# A nanobody against a PadR-family regulator

A tryptophan lies on a strand of the target, a PadR-family transcriptional regulator, near lysines and a helix bearing a tyrosine and a proline. The binder facing this patch is a nanobody. All structures and binding outcomes here are computer predictions, not measurements.

Target sequence: MYLAKRDNGEDRWEAQLRKGALEMAILATLWQSKAYGLEIIRTLEERSQLVLAEGTIYPILSRLKEDAFLTSEWVEADAGHPRKYYALTKAGRERLQKMAEAWVDFSRNLSRLVAPVLSKKELPQ

Starting nanobody: QVQLQESGGGLVQAGGSLRLSCAASGSISRYSPMGWYRQAPGKQREFVAISDDDDTYYAGSVKGRFTISRDNAKNTVYLQMNSLEPEDTAVYYCNVGNGGREYWGQGTQVTVSA

Modelled complex:
Amino acid sequence: MYLAKRDNGEDRWEAQLRKGALEMAILATLWQSKAYGLEIIRTLEERSQLVLAEGTIYPILSRLKEDAFLTSEWVEADAGHPRKYYALTKAGRERLQKMAEAWVDFSRNLSRLVAPVLSKKELPQ
Amino acid sequence: QVQLQESGGGLVQAGGSLRLSCAASGSISRYSPMGWYRQAPGKQREFVAISDDDDTYYAGSVKGRFTISRDNAKNTVYLQMNSLEPEDTAVYYCNVGNGGREYWGQGTQVTVSA
Repeated sequence: MYLAKRDNGEDRWEAQLRKGALEMAILATLWQSKAYGLEIIRTLEERSQLVLAEGTIYPILSRLKEDAFLTSEWVEADAGHPRKYYALTKAGRERLQKMAEAWVDFSRNLSRLVAPVLSKKELPQ
Repeated sequence: QVQLQESGGGLVQAGGSLRLSCAASGSISRYSPMGWYRQAPGKQREFVAISDDDDTYYAGSVKGRFTISRDNAKNTVYLQMNSLEPEDTAVYYCNVGNGGREYWGQGTQVTVSA
């Protein structure tokens, strides 16, 4: 996965965390409307600060389409330049809802576990 | 950043065939769409064909006669043009979308004589 290419010093754990969330995030950008790949990239960056390269997003879109969570359609734009739009299928919407529920529960439970670590208290050693 | 170089144009008689090539320099995702457009004298540039890693899409006027293909290892897209007619006469331009931007070649002339 190309997610961590731009930050050569990125922690391996952080890269895996972003990678684990990426499919859900991509599907979420399509919840309200179809979009083409560059729109999805821009939306992720603007709304979740996930920075993606095209080499990262398109293999994921292809796999999600193969798994029947997305459909795609070439649409000619007003300027005569076609774009491939992706949209959630019924199965994709159901999958996304389950992923979002699982993520919220998982992240809430982990936040409770790590809350003491985020205390500003330093102990003499 | 990205430079595109078309080749393969020329003069051909109606009913003939040509194969256009477009080689891209620079770093291009294998998944970025690459395509062909054309512009006849006095007309606006029009879409011909586009390919990404998944599938292809053609303008209605060329469907069944033209075939786009791609060699990702060489960052090159091809346009096989069969059953050429005089109305196919135009400058053919390669286009690629990469990094949120579009890049265009300088074009290659295709002339189809009666």

Numbering runs sequentially along each chain, with no antibody scheme. Mutations are always in the binder, and each trial is built on and compared with the best design so far.

At the start, the binder's CDR1 rests on target Y58 and P59, while CDR2 covers target W74 and pairs its acids with K65 and K84. Framework residues Y37 and F47 meet target H81 and P82.

## The loops around the target's Y58 helix

Is predicted binding better after S32→A and D54→E, or not? Better, yes. Position 32 makes no steady contact in either form. In CDR2, the longer glutamate keeps the salt bridges to target K65 and K84 and also hydrogen-bonds to target S62, so extra reach may help. Both mutations are carried forward.

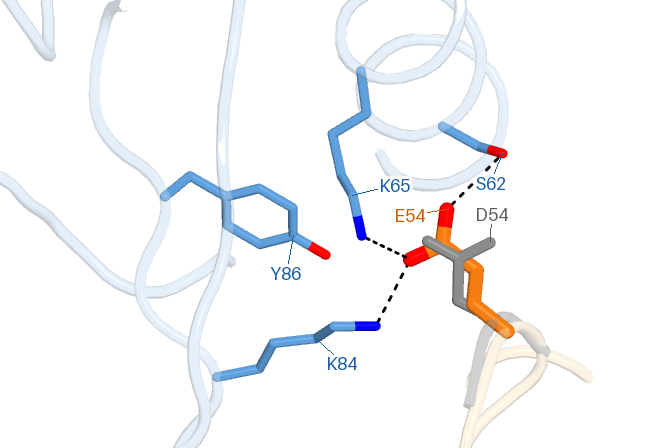
D54→E beside target S62, K65 and K84, with the old side chain gray, the new one orange and target residues blue. In every panel, a dashed line is a polar contact in that particular model; the text goes by what most predictions agree on, which may be fewer bonds.

Do Y31→H and G97→D damage the interface? No, the modelled binding benefits. The pose shifts, and H31 in CDR1 keeps the packing on target Y58 and P59 while trading G55 for S62. In CDR3, where glycine offered almost nothing, D97 packs against target L38 and Y58 and hydrogen-bonds to the tyrosine. Binder N98 also engages target E54. Both mutations stay.

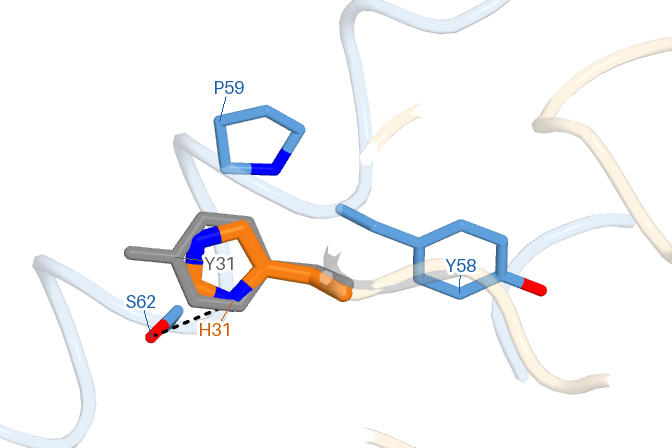
Y31→H near target Y58, P59 and S62, with the old binder laid onto the new pose.

If we make H31→V and R101→K, do we lose affinity? No, predicted affinity is about the same. Valine still packs on target Y58 and P59, though it misses S62. Lysine settles against target E54, which arginine only grazed. These small changes may offset each other, and neither is kept.

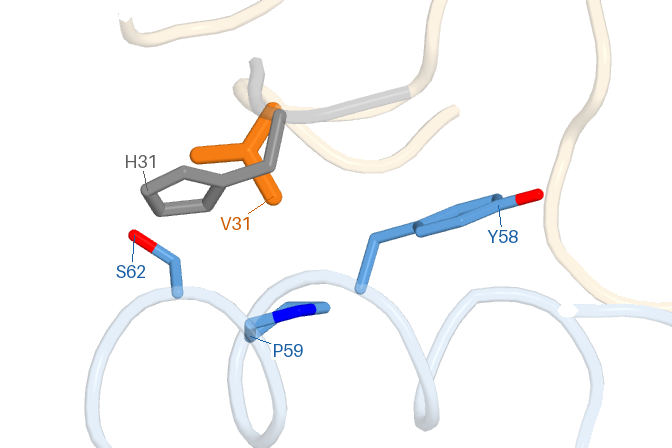
H31→V beside target Y58, P59 and S62.

Do S29→F and Y103→L raise binding? They don't; they are predicted to lower it. The bulkier F29 lies on target G55 instead of P59. Leucine cannot supply Y103's hydrogen bond to target E54, and binder N98 loses contacts with that same loop. A looser hold on the loop may explain the decline.

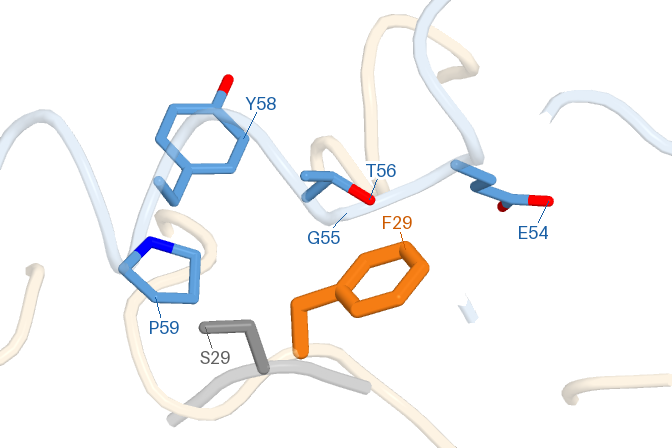
S29→F near target G55, Y58 and P59.

Would M34→A, S51→I and G100→Y count as affinity-maturing changes? No, computed affinity stays roughly flat. Positions 34 and 51 have little or no target contact. Y100 packs against target I41 and L52 and hydrogen-bonds to E45 and the L52 backbone. However, binder E54 loses its salt bridges, perhaps cancelling the gain. None is carried forward.

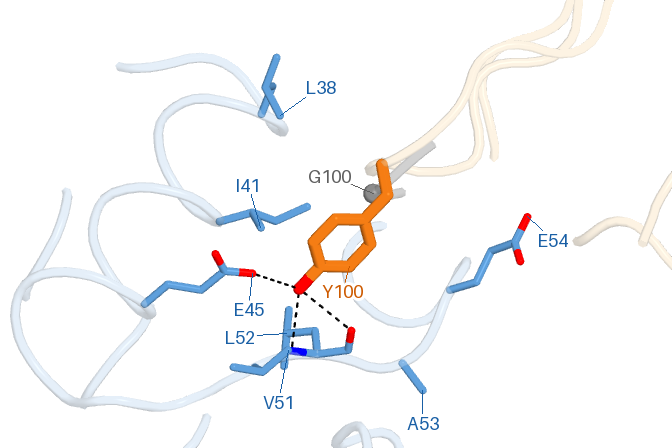
G100→Y among target I41, E45 and L52.

## CDR2 on the strands, CDR3 beside the helix

Do D55→Q and E102→K damage binding to the target? They do; predicted binding suffers. Neutral Q55 still touches target W74 but gives up the aspartate's hydrogen bond to it and the salt bridge to K84. K102 keeps a hydrogen bond to target H81 but cannot pair with R83. Removing acids from beside basic residues plausibly costs binding.

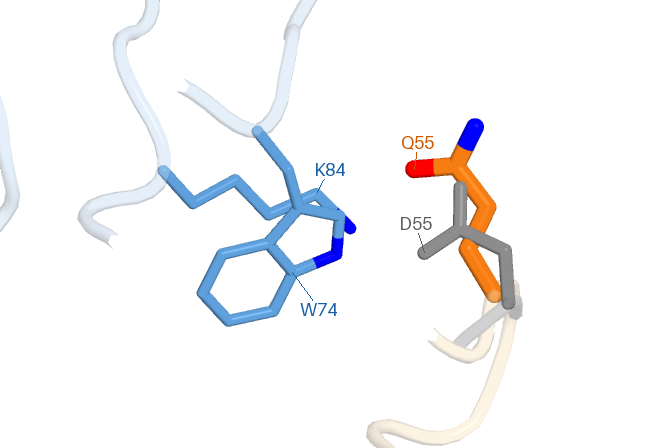
D55→Q beside target W74 and K84.

Is binding better after T56→I and D97→G, or not? Not. It is predicted to be far worse. Position 56 had only brushed target W74, whereas removing the side chain at 97 erases the hydrogen bond and packing with target Y58. The pose shifts and binder N98 lets go of target E54, suggesting that D97 helps seat CDR3.

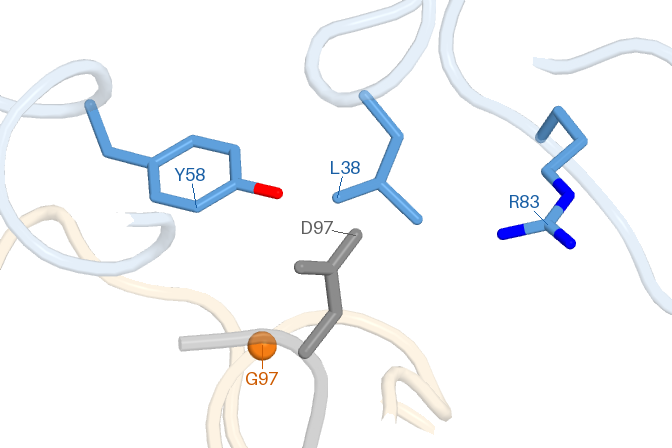
D97→G near target L38, Y58 and R83.

Do I50→L, T56→L and N98→S harm the interface? Yes, predicted binding suffers badly. No reliable pose emerges, so the new contacts are unknown. Previously, I50 lay against target W74 and N98 held target E54 and G55. A reshaped hydrophobe or a shorter polar side chain could disturb those fits, but the cause is unresolved.

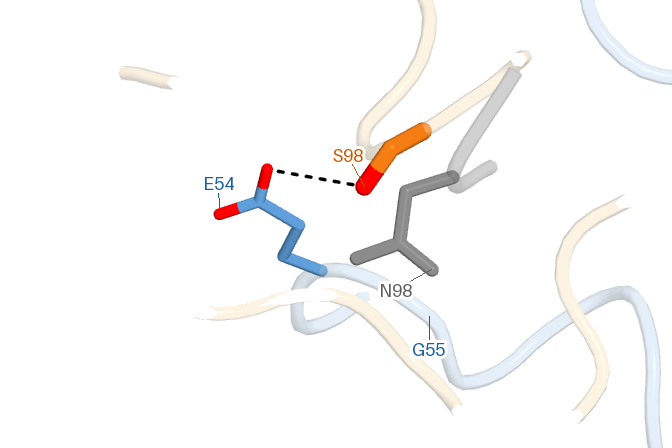
N98→S with target E54 and G55.

If we make P33→I, T56→L and R101→W, do we lose affinity? Yes, modelled affinity falls. Like proline, I33 touches target Y58 and W74, while L56 makes no steady contact. W101 adds packing on target A53 and E54. Binder D55 loses its hydrogen bond to target W74, which may matter, though the contacts give no clear explanation.

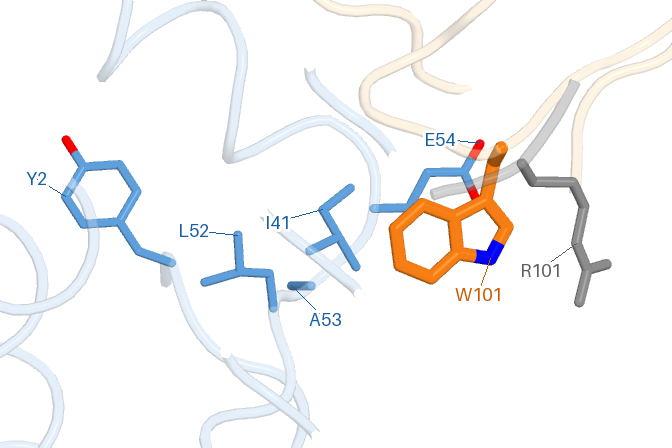
R101→W near target L52, A53 and E54.

## CDR1 and CDR3 around target Y58

Do H31→F and D97→G raise binding? No, they lower it in the prediction. F31 keeps target Y58 and P59 but misses S62, and G97 has no steady contact. Binder P33 leaves target Y58, and N98 again releases target E54. This second setback with glycine supports a role for D97, although it is never changed alone.

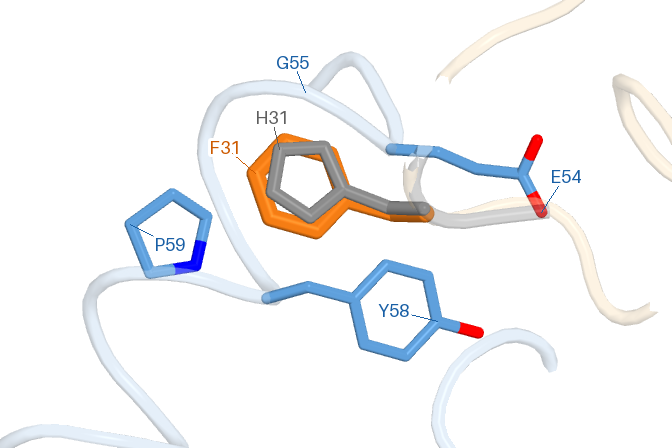
H31→F near target Y58 and P59, with the old binder laid onto the new pose.

Would P33→I with D97→E mature affinity? No, the pair erodes computed affinity. I33 loses proline's packing on target Y58 and W74. E97 keeps the charge but turns from target Y58 toward H81 and R83, while binder N98 loses its hold on target E54 and G55. Position 97 seems to need aspartate's length as well as its chemistry.

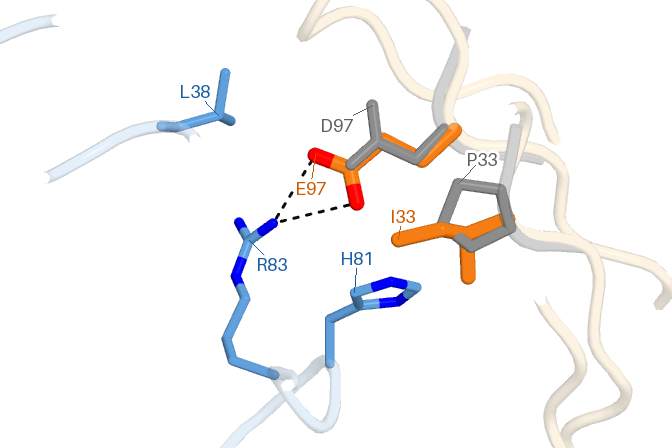
D97→E and P33→I, with target L38, H81 and R83 drawn and the old binder laid onto the new pose.

Do G99→V and G100→S damage binding? They do; the modelled interaction weakens. G99 made a backbone hydrogen bond with target G55. Valine instead packs against target L38, I41 and Y58, and binder D97 loses its contacts there. S100 makes only glancing contact. The branched valine may be crowding out a more useful neighbour.

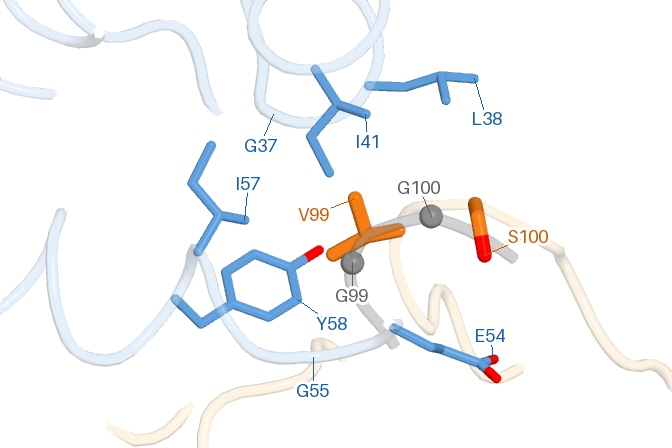
G99→V and G100→S near target L38, I41, G55 and Y58.

## The W74 surface and its flanks

Is binding better after I50→S, D55→N and G100→Y, or not? Not. The prediction is far worse. No trustworthy pose is found. Serine removes the hydrophobic bulk that met target W74, and asparagine removes the charge that paired with target K84. Since Y100 was tolerated earlier, the CDR2 mutations are the likelier cause.

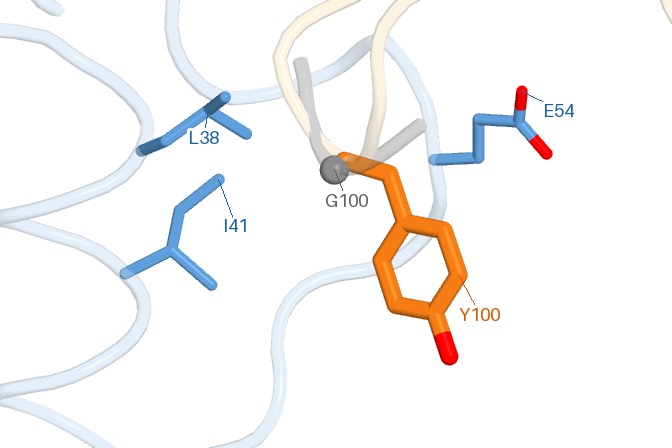
G100→Y with target L38, I41 and E54.

Do D52→Y, E54→Q and Y57→M hurt the interface? Yes, binding is expected to suffer. Y52 packs against target Y58, W74, K84 and Y86 and hydrogen-bonds to Y86, while M57 preserves the packing on target W74 and P82. But positions 52 and 54 lose their salt bridges to the target's lysines. Added packing apparently fails to replace that charge pairing.

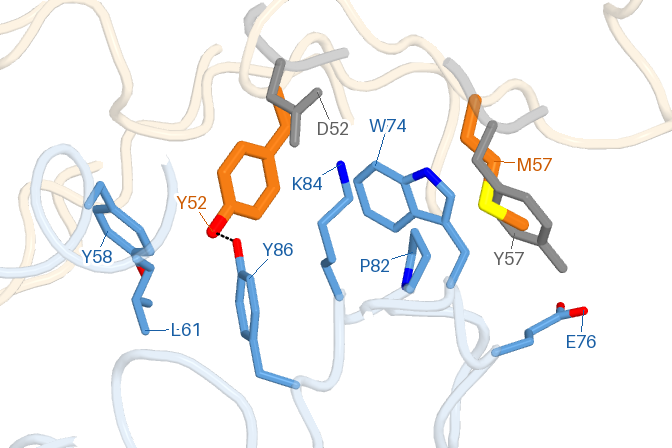
D52→Y and Y57→M near target Y58, W74, P82, K84 and Y86.

If we make S29→Y, Y57→L and Y103→E, do we lose affinity? Yes, predicted affinity falls sharply. L57 still covers target W74 and P82, but Y29 loses target P59. E103 drops the hydrogen bond to target E54, an acid that may repel it. The pose shifts, and binder H31 and P33 come away from target Y58.

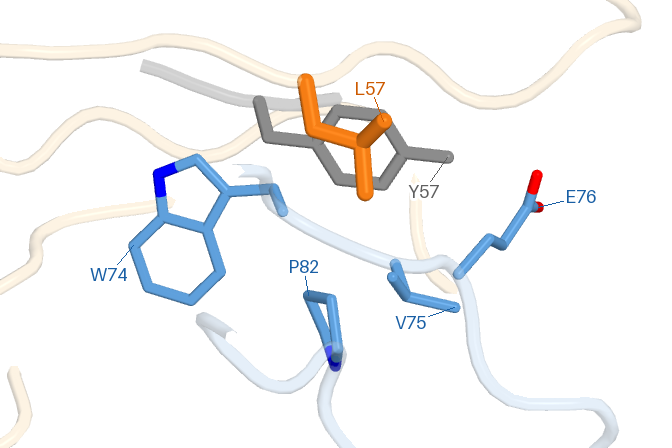
Y57→L beside target W74, E76 and P82.

## CDR3 at the acidic patch, CDR2 on the strands

Do T56→P, G100→Y and E102→N raise binding? They do, according to the prediction. Y100 packs against target I41 and E54 and hydrogen-bonds to E45 and the L52 backbone. P56 only skims target W74, and N102 gives up the glutamate's contacts. Binder D52 gains packing on target W74 and K84. Y100 did not bring a gain in its earlier combinations, so the credit belongs to the set, and all three are carried forward.

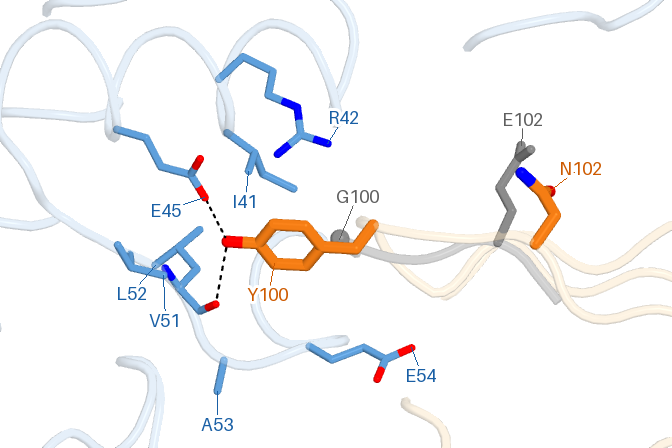
G100→Y and E102→N, with target I41, E45, L52 and E54 drawn.

Would D55→E and Y100→M be considered affinity-maturing? No, they erode predicted affinity. E55 keeps a backbone hydrogen bond to target W74 but loses the side-chain bond and the K84 salt bridge, perhaps because it is too long. M100 still touches target I41 but has no hydroxyl for E45 or the L52 backbone.

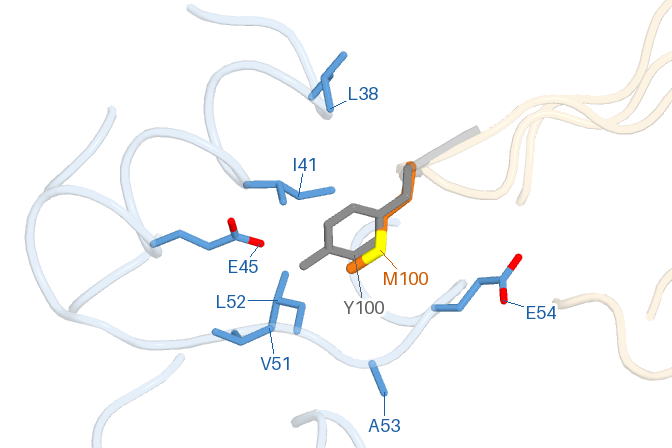
Y100→M among target I41, E45 and L52.

Do Y57→F and N98→D damage binding? They do; computed binding declines. F57 preserves the ring's packing but loses the hydrogen bond Y57 now makes to target E76. D98 keeps its backbone bond to target G55 but puts a negative charge beside target E54, and binder Y103 stops bonding to that glutamate. Both the missing hydroxyl and repulsion could contribute.

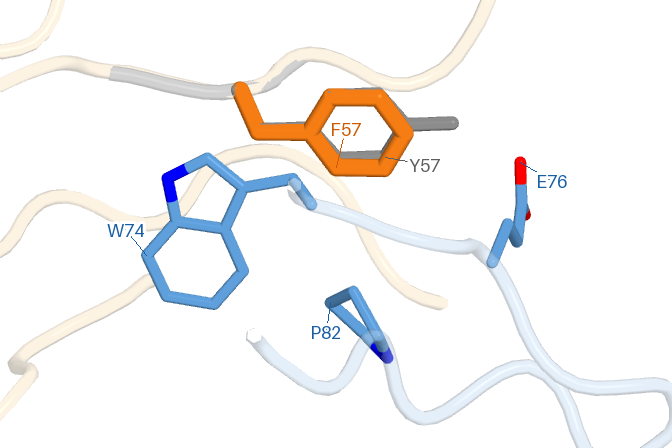
Y57→F beside target W74, E76 and P82.

## The resulting nanobody

The best design overall carries Y31→H, S32→A, D54→E, T56→P, G97→D, G100→Y and E102→N. It is predicted to bind far better than the starting nanobody, with moderate confidence in the modelled interface.

Final sequence: QVQLQESGGGLVQAGGSLRLSCAASGSISRHAPMGWYRQAPGKQREFVAISDDEDPYYAGSVKGRFTISRDNAKNTVYLQMNSLEPEDTAVYYCNVDNGYRNYWGQGTQVTVSA

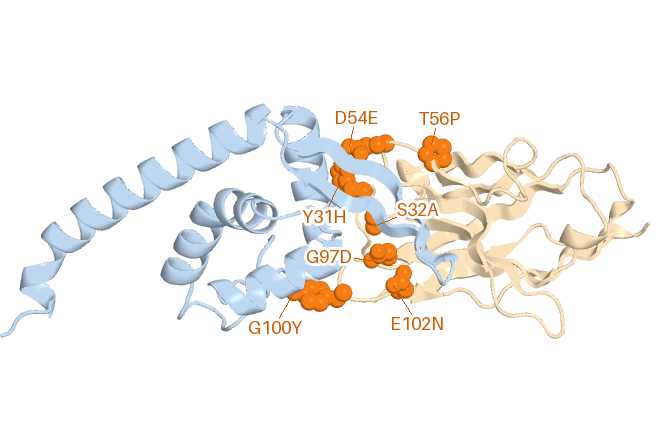
The whole final complex, with the target pale blue, the binder pale orange and side chains that differ from the start as orange spheres.

## What this target wants

Because the mutations come in groups, each preference is an inference. Around target W74 and P82, the predictions favor hydrophobic cover from binder I50 and Y57, whose hydroxyl also reaches target E76. Beside that cover they favor acids: short aspartates at 52 and 55 for target K84, and glutamate at 54 for target K65.

On the helix, they favor compact S29 and P33, a side chain at 31 that covers target Y58 and P59, and an aspartate at 97 to hydrogen-bond with target Y58. Near target E45 and E54, they favor neutral hydrogen-bond donors in N98, Y100 and Y103, with glycine leaving room at 99.

The predictions argue against neutralizing the CDR2 acids, lengthening D55 or D97, placing acids near target E54, and adding bulk that displaces existing polar contacts.